Biochemist: An arginine stands out on one helix of our target, tubulin-specific chaperone A from Percomorphaceae, facing acidic side chains on a nanobody.

The target is: MREAVHSGLCLSLPLTTIRLLPVVERRLAKEESTYKTEAKEQEEKIERMKAEAGDEYVIKKQMEVLQESKMMIHDSHRRLVTAHSALVQILETEEDLNESEEYKEAKNILDSLKSVM

The starting nanobody is: EVQLVESGGGLVQPGGSLRLSCAASGSTIGVLLQAWYRQAPGKGRELVAGIYILGRTIYADSVKGRFTISRDNAKNTLYLQMNSLRPEDTAVYYCAFEILNPARAVIYDYWGQGTLVTVSS

A model of the two together, with the target as the first chain:
């Protein structure tokens, strides 16, 4: 077992990176889903306000909130893809660690997120 | 904190070449992805090429075979070699590092200010 392999190849982070990436990935997946729900609800609210001839200024402010939610979806997704792809690469490169609890835990989390993605 | 500065953009004829550089200052410990993005007028920002922490590269389909991403860790510099340039490659090119902060368990995005590449006759 070469703990320094994580540190010595291209990774300057301590071993905790293997433990943290799955947590970060799961959090980002939930965050993205939450923003998608908020954006959908906001779109429906805006459409009702337009159909009811609502105040144009209020509608404009609501559209600005919607745009912010859409940006958060995009940002969360980008970071999710980064975390996922980095973790996959680490697990493929460090198969010598496949019996360690950290590797098994990360692999299980990665597999469960694939089924939700 | 990481600061990124791009250079190497300019005006070039179709079929020409350019090499972009991205100099990083500050600590890059925790970097998961070093990437080039671009934004053409009226378009969203799109991934062009990236290098993941252990060296795997990715490319947008539109640039495969023409662009090559590389890095020099000793100089803390990311490169993009752009060959066989086309007018549709005209864009502002941004360098980005995505870095895991272990204390907060979050990924931070750091961006350069961009360098303009214009491909025109």
């Amino acid at each position: 077992m070469r703990e320094a392999v994580h540190s010595g190849l291209c990774l300057s982070l301590p071993l905790t990176t293997i433990r943290l990436l799955p947590v970060v990935e799961r959090r980002l997946a939930k965050e993205e889903s939450t923003y998608k729900t908020e954006a959908k609800e906001q779109e429906e609210k805006i459409e009702r306000m337009k159909a009811e001839a609502g105040d144009e200024y209020v509608i404009k402010k609501q559209m600005e909130v919607l745009q912010e939610s859409k940006m958060m979806i995009h940002d969360s997704h980008r970071r999710l893809v980064t975390a996922h792809s980095a973790l996959v690469q680490i697990l493929e490169t460090e198969e010598d660690l496949n019996e360690s609890e950290e590797y098994k835990e990360a692999k299980n989390i990665l597999d469960s997120l694939k089924s939700v993605m | 904190e990481v600061q990124l500065v791009e250079s190497g953009g300019g005006l070039v004829q179709p079929g020409g070449s350019l090499r972009l550089s991205c100099a990083a200052s500050g600590s890059t410990i925790g970097v998961l992805l070093q990437a080039w993005y671009r934004q053409a007028p009226g378009k969203g920002r799109e991934l062009v090429a990236g290098i993941y922490i252990l060296g795997r590269t990715i490319y947008a389909d539109s640039v495969k075979g023409r662009f090559t991403i590389s890095r020099d860790n000793a100089k803390n510099t990311l490169y993009l070699q752009m060959n066989s340039l086309r007018p549709e490659d005209t864009a502002v090119y941004y360098c980005a590092f995505e870095i895991l902060n272990p204390a907060r368990a979050v990924i931070y995005d750091y961006w350069g200010q961009g360098t303009l590449v214009t491909v025109s006759s």

How do they meet?

Structural biologist: The structures and outcomes here are all computed, and none has been tested by experiment. Numbering sequentially along each chain, with no antibody scheme, that arginine is target Arg78. It forms salt bridges with the binder's Glu98 and Asp109 and lies against framework Tyr37. CDR1 and CDR3 reach across to a second target helix around Leu21, while CDR2 sits by target Gln89 and Ile90. Each mutant is compared with the template, meaning the best design so far.

Biochemist: Is Leu33Phe + Ile107Val a favourable change for binding?

Structural biologist: No, it is predicted to be strongly unfavourable. In the template, CDR1 Leu33 rests on target Thr82, and CDR3 Ile107 on target Val24, Arg79 and Ala83. The mutant has no reliable placement. Crowding at 33 or lost packing at 107 could be responsible, but I can't separate them.

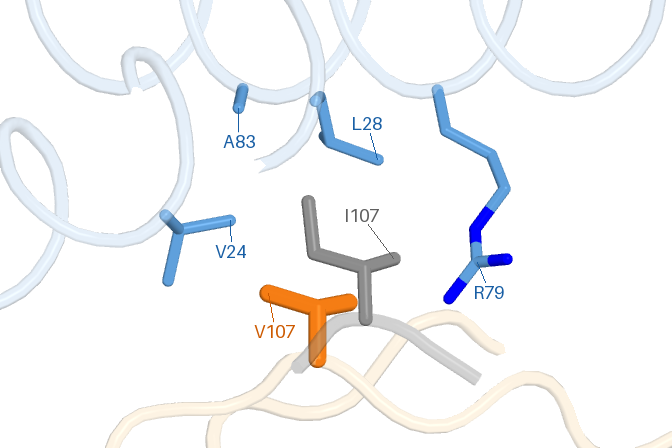
Ile107Val, with the old side chain gray, the new one orange, and target Val24, Leu28, Arg79 and Ala83 blue. Each close-up shows one of several predicted models, with close polar atoms joined by dashes; some don't hold up in repeat predictions, and the text doesn't count them.

Biochemist: Does Gly30Arg improve, impair or maintain binding?

Structural biologist: It is expected to impair it. Gly30 in CDR1 makes no consistent contact, and arginine only grazes target Ser12, Thr16 and Thr17. It may be bringing a charge toward the surface without finding a partner.

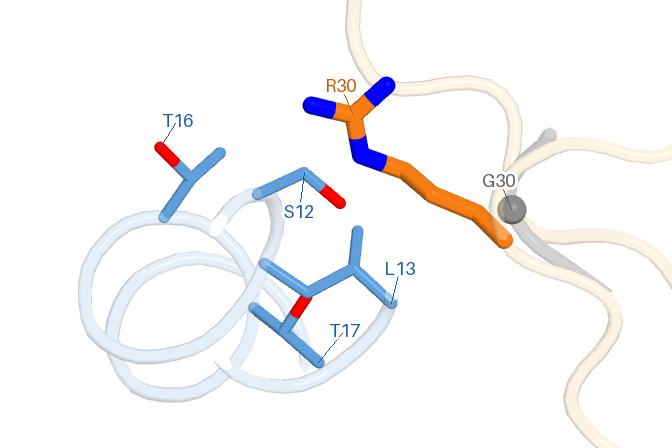
Gly30Arg beside target Ser12, Leu13, Thr16 and Thr17.

Biochemist: Is Leu32Val + Leu54His likely to gain or lose affinity?

Structural biologist: It is predicted to lose affinity. CDR1 Leu32 spans target Leu21, Thr82 and Ala86, whereas the shorter valine reaches only Ala86. In CDR2, His54 still meets target Ile90 and Thr93 but gives up leucine's packing and backbone hydrogen bond with Gln89. Some CDR3 packing also goes, and either substitution could contribute.

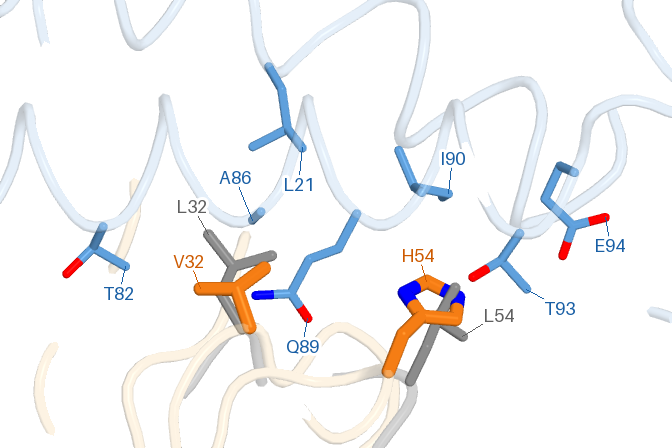
Leu32Val + Leu54His with target Leu21, Ala86, Gln89, Ile90 and Thr93.

Biochemist: Would Ala105Tyr + Asp109Ile be favourable?

Structural biologist: It comes out neutral in the prediction, so the template stays. In CDR3, Ala105's backbone hydrogen bond to target Arg27 gives way to tyrosine packing against Leu20, Val23 and Arg27. Ile109 still touches target Arg79 but cannot make aspartate's salt bridges to Arg78 and Arg79. The added packing may offset the polar losses.

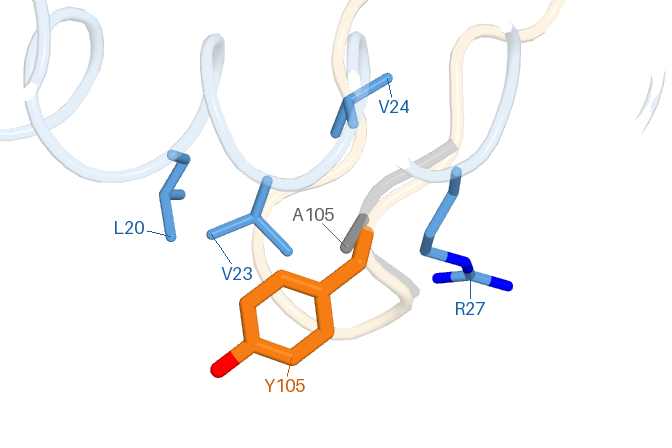
Ala105Tyr beside target Leu20, Val23, Val24 and Arg27.

Biochemist: How would you estimate the effect of Arg104Trp + Asp109Arg?

Structural biologist: It impairs modelled binding. CDR3 position 104 just brushes target Arg27 with either side chain. Arg109 pairs with target Asp75 but puts a positive charge near Arg78, where aspartate offers a negative one. The nanobody shifts, and its Glu98 loses the bridge to Arg78, so repulsion is a plausible cause.

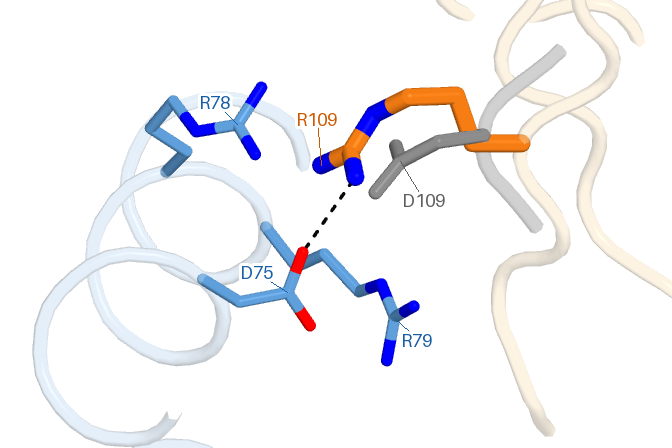
Asp109Arg with target Asp75, Arg78 and Arg79.

Biochemist: Should Gly30Ile gain or lose affinity?

Structural biologist: It is predicted to gain, and becomes the template. Isoleucine reaches target Leu13, where glycine has no side chain to offer. Since arginine fares worse here, the benefit seems to come from a hydrophobic match rather than size alone.

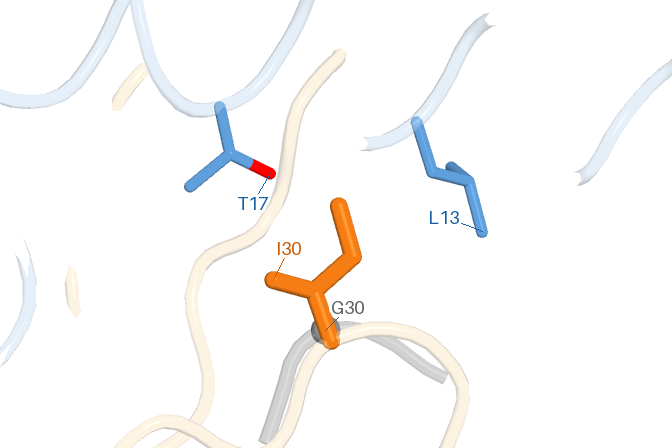
Gly30Ile beside target Leu13 and Thr17.

Biochemist: Could you say whether Glu98Gln + Leu100Met is favourable?

Structural biologist: Neither favourable nor harmful, as computed, and it isn't kept. In CDR3, Gln98 retains the hydrogen bond and packing with target Thr82 but loses the Arg78 salt bridge. Met100 extends leucine's contacts with target Leu20 and Leu21 to Thr17 and Val24. Binder Arg104 gains a backbone hydrogen bond to target Arg27, while packing on Leu13 and Ala86 is lost. These changes appear to cancel.

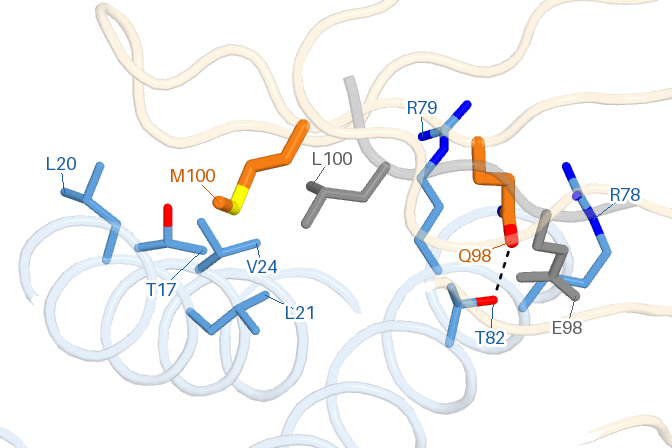
Glu98Gln + Leu100Met with target Thr17, Leu20, Leu21, Val24, Arg78 and Thr82.

Biochemist: Does Ile30Gly + Glu98Gln improve binding, impair it or leave it alone?

Structural biologist: It is expected to impair it severely, with no dependable bound arrangement. Glycine removes the side chain that meets target Leu13, and glutamine removes the charge that pairs with Arg78. Gln98 is tolerated alongside Ile30 and Met100, so its effect may depend on support elsewhere.

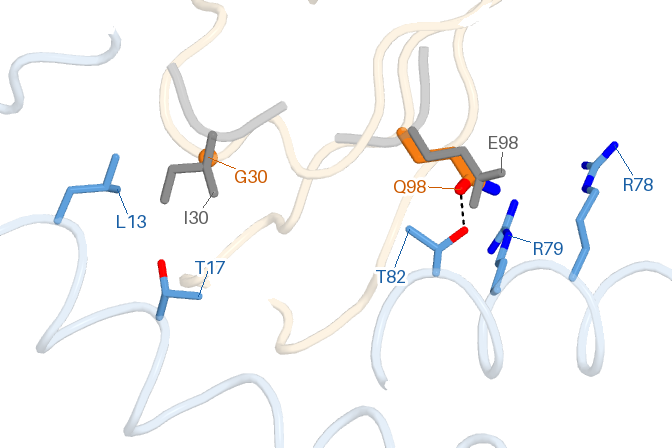
Ile30Gly + Glu98Gln with target Leu13, Thr17, Arg78 and Thr82.

Biochemist: What is your assessment of affinity for Tyr52Leu + Glu98Ala?

Structural biologist: A predicted gain, and both substitutions enter the template. CDR2 Tyr52 lies against target Thr82, Ser85 and Ala86 and hydrogen-bonds to Ser85. Leucine instead meets Ser85 and Gln89, and neighbouring binder Ile53 gains a backbone hydrogen bond to Gln89. Ala98 surrenders the Arg78 bridge and scarcely reaches Thr82. A better-seated CDR2 may outweigh that loss, though neither substitution is tested alone.

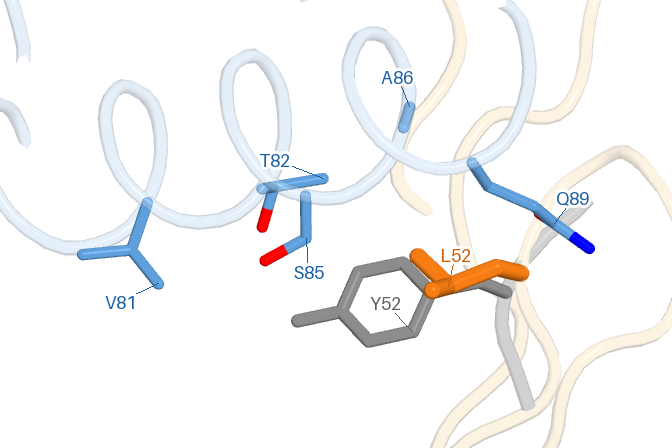
Tyr52Leu beside target Thr82, Ser85, Ala86 and Gln89.

Biochemist: Is Arg56Val a favourable substitution?

Structural biologist: No, the prediction is very unfavourable. In the template, CDR2 Arg56 runs along target Gln89 and forms a salt bridge with Glu92. Valine has neither the reach nor the charge, which probably explains why the mutant cannot be placed with confidence.

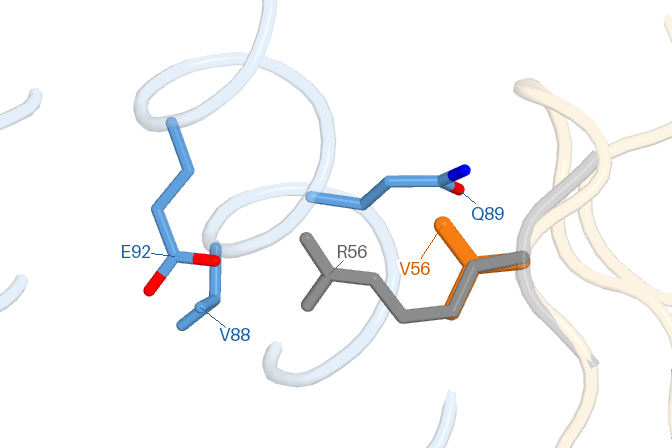
Arg56Val laid onto the template's pose, with target Val88, Gln89 and Glu92.

Biochemist: What do you estimate Leu33Tyr + Pro102Arg does to binding?

Structural biologist: It greatly impairs predicted binding. Tyr33 hardly meets target Thr82, which leucine sits against, and binder Tyr37 loses contact with target Arg78. In CDR3, Arg102 packs against target Thr16 and Leu20, where proline only skims Leu20, and binder Ile53 picks up target Ala86, but these gains don't rescue it. The ring at 33 may fit poorly, or the loop may need proline's rigidity.

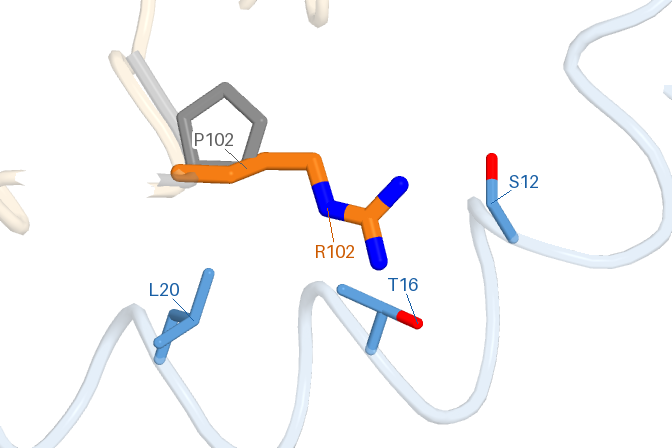
Pro102Arg beside target Ser12, Thr16 and Leu20.

Biochemist: Is Ala98Ile likely to gain or lose affinity?

Structural biologist: Probably neither; computed affinity holds, and alanine stays. Isoleucine packs against target Arg78 and Thr82, well beyond alanine's light touch on Thr82. Binder Ile53 gains target Ala86, while binder Ile107 loses target Ala83. Filling this space seems to bring no net benefit.

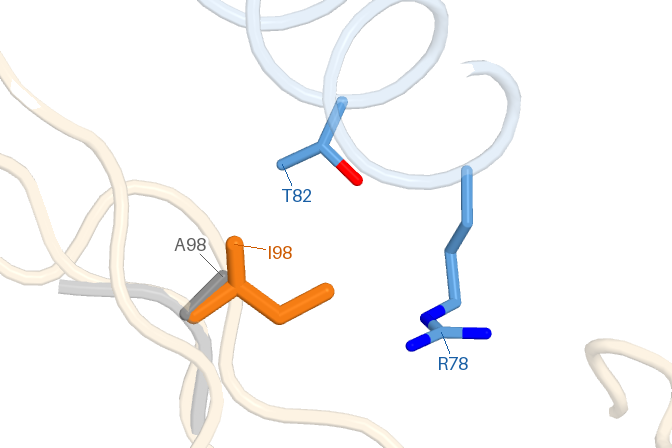
Ala98Ile with target Arg78 and Thr82.

Biochemist: Would you call Ile30Glu + Leu32Tyr favourable?

Structural biologist: No, it is modelled as highly unfavourable, and no trustworthy complex emerges. Judging from the template, glutamate would put a charge where Ile30 meets target Leu13, and tyrosine would force a ring into Leu32's space among target Leu21, Thr82 and Ala86. Either could disrupt this largely nonpolar patch.

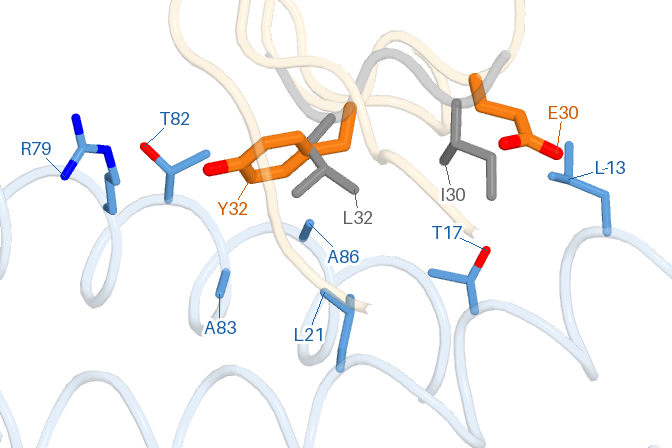
Ile30Glu + Leu32Tyr laid onto the template's pose, with target Leu13, Leu21, Thr82 and Ala86.

Biochemist: Does Ala105Pro + Ile107Tyr improve, impair or maintain binding?

Structural biologist: It is predicted to improve it, and becomes the template. Pro105 keeps alanine's backbone hydrogen bond to target Arg27 and adds packing against Leu20, Val23 and Val24. Tyr107 retains target Val24 and Arg79 and exchanges Ala83 for Thr82. Binder Leu32 lets go of Thr82, and binder Leu100 of Leu20. Proline may cover the hydrophobic helix face while stiffening the loop, but the credit belongs to the pair.

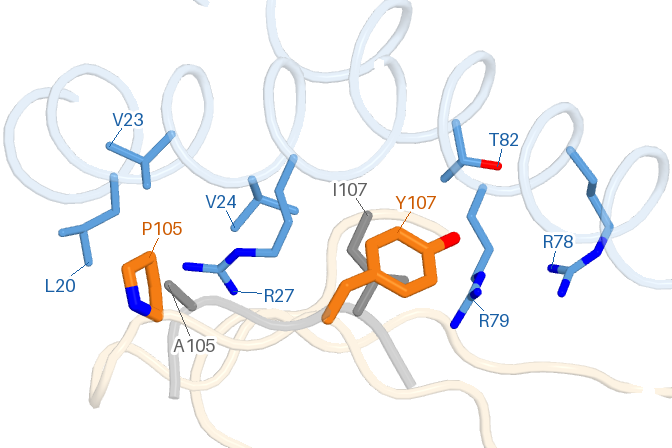
Ala105Pro + Ile107Tyr with target Leu20, Val23, Val24, Arg27, Arg79 and Thr82.

Biochemist: Would Tyr107Leu gain or lose affinity?

Structural biologist: It is expected to lose affinity. Leucine makes only glancing contact with target Val24, Arg79, Thr82 and Ala83, and binder Pro105 slips off target Val23 and Val24. That suggests the tyrosine both fills its own site and helps hold the proline in place.

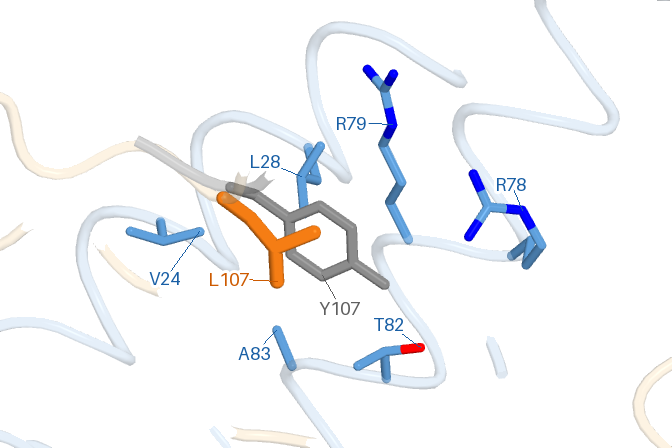
Tyr107Leu beside target Val24, Arg79, Thr82 and Ala83.

Biochemist: Is Ile53Thr + Arg56His a favourable change?

Structural biologist: No, it is predicted to be far worse, with no convincing fit to the target. Template Ile53 rests on target Ile90 and makes a backbone hydrogen bond to Gln89, while binder Arg56 meets Gln89 and Glu92. Threonine is smaller and more polar, and histidine is shorter and mostly uncharged. The result echoes Arg56Val, although Thr53 may contribute.

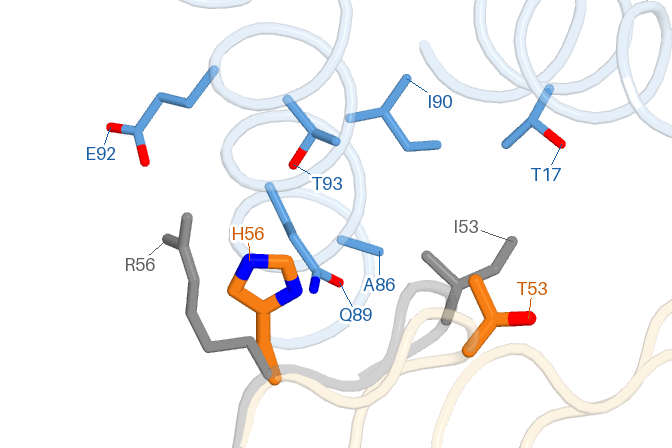
Ile53Thr + Arg56His laid onto the template's pose, with target Gln89, Ile90 and Glu92.

Biochemist: Which design comes out best overall?

Structural biologist: The one carrying Gly30Ile + Tyr52Leu + Glu98Ala + Ala105Pro + Ile107Tyr. Its predicted binding is far better than the starting nanobody's, and its interface is modelled with confidence.

Its sequence is: EVQLVESGGGLVQPGGSLRLSCAASGSTIIVLLQAWYRQAPGKGRELVAGILILGRTIYADSVKGRFTISRDNAKNTLYLQMNSLRPEDTAVYYCAFAILNPARPVYYDYWGQGTLVTVSS

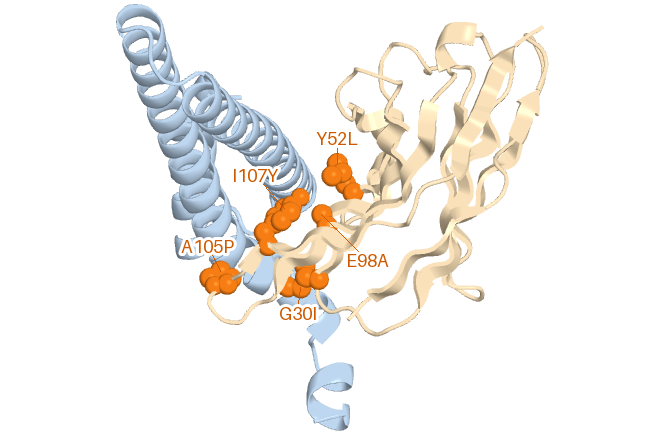
The whole final complex, with the target pale blue, the binder pale orange and side chains that differ from the start as orange spheres.

Biochemist: So what does this target want from a binder?

Structural biologist: The predictions favour hydrophobic coverage of both helices, with complementary charges at the edges. In CDR1, that means aliphatic side chains: Ile30 on target Leu13, Leu32 on target Leu21 and Ala86, and Leu33 on target Thr82. In CDR3, they favour Leu100 on target Leu21, and Pro105 on target Leu20, Val23 and Val24, apparently supported by an aromatic Tyr107.

In CDR2, Leu52, Ile53 and Leu54 cover the target helix from Ser85 to Thr93, with backbone hydrogen bonds to its Gln89. At one edge, the binder's long, positive Arg56 pairs with target Glu92. At the other, its acidic Asp109 pairs with target Arg78, which framework Tyr37 and Trp111 also touch. Binder position 98 can do without a charge in this setting, and alanine serves about as well as isoleucine.

The predictions argue against shortening Arg56, putting a charge at binder position 30, or replacing Tyr107 with leucine. They also discourage aromatic rings at 32 or 33 and a positive charge at 109, though those warnings come only from paired substitutions.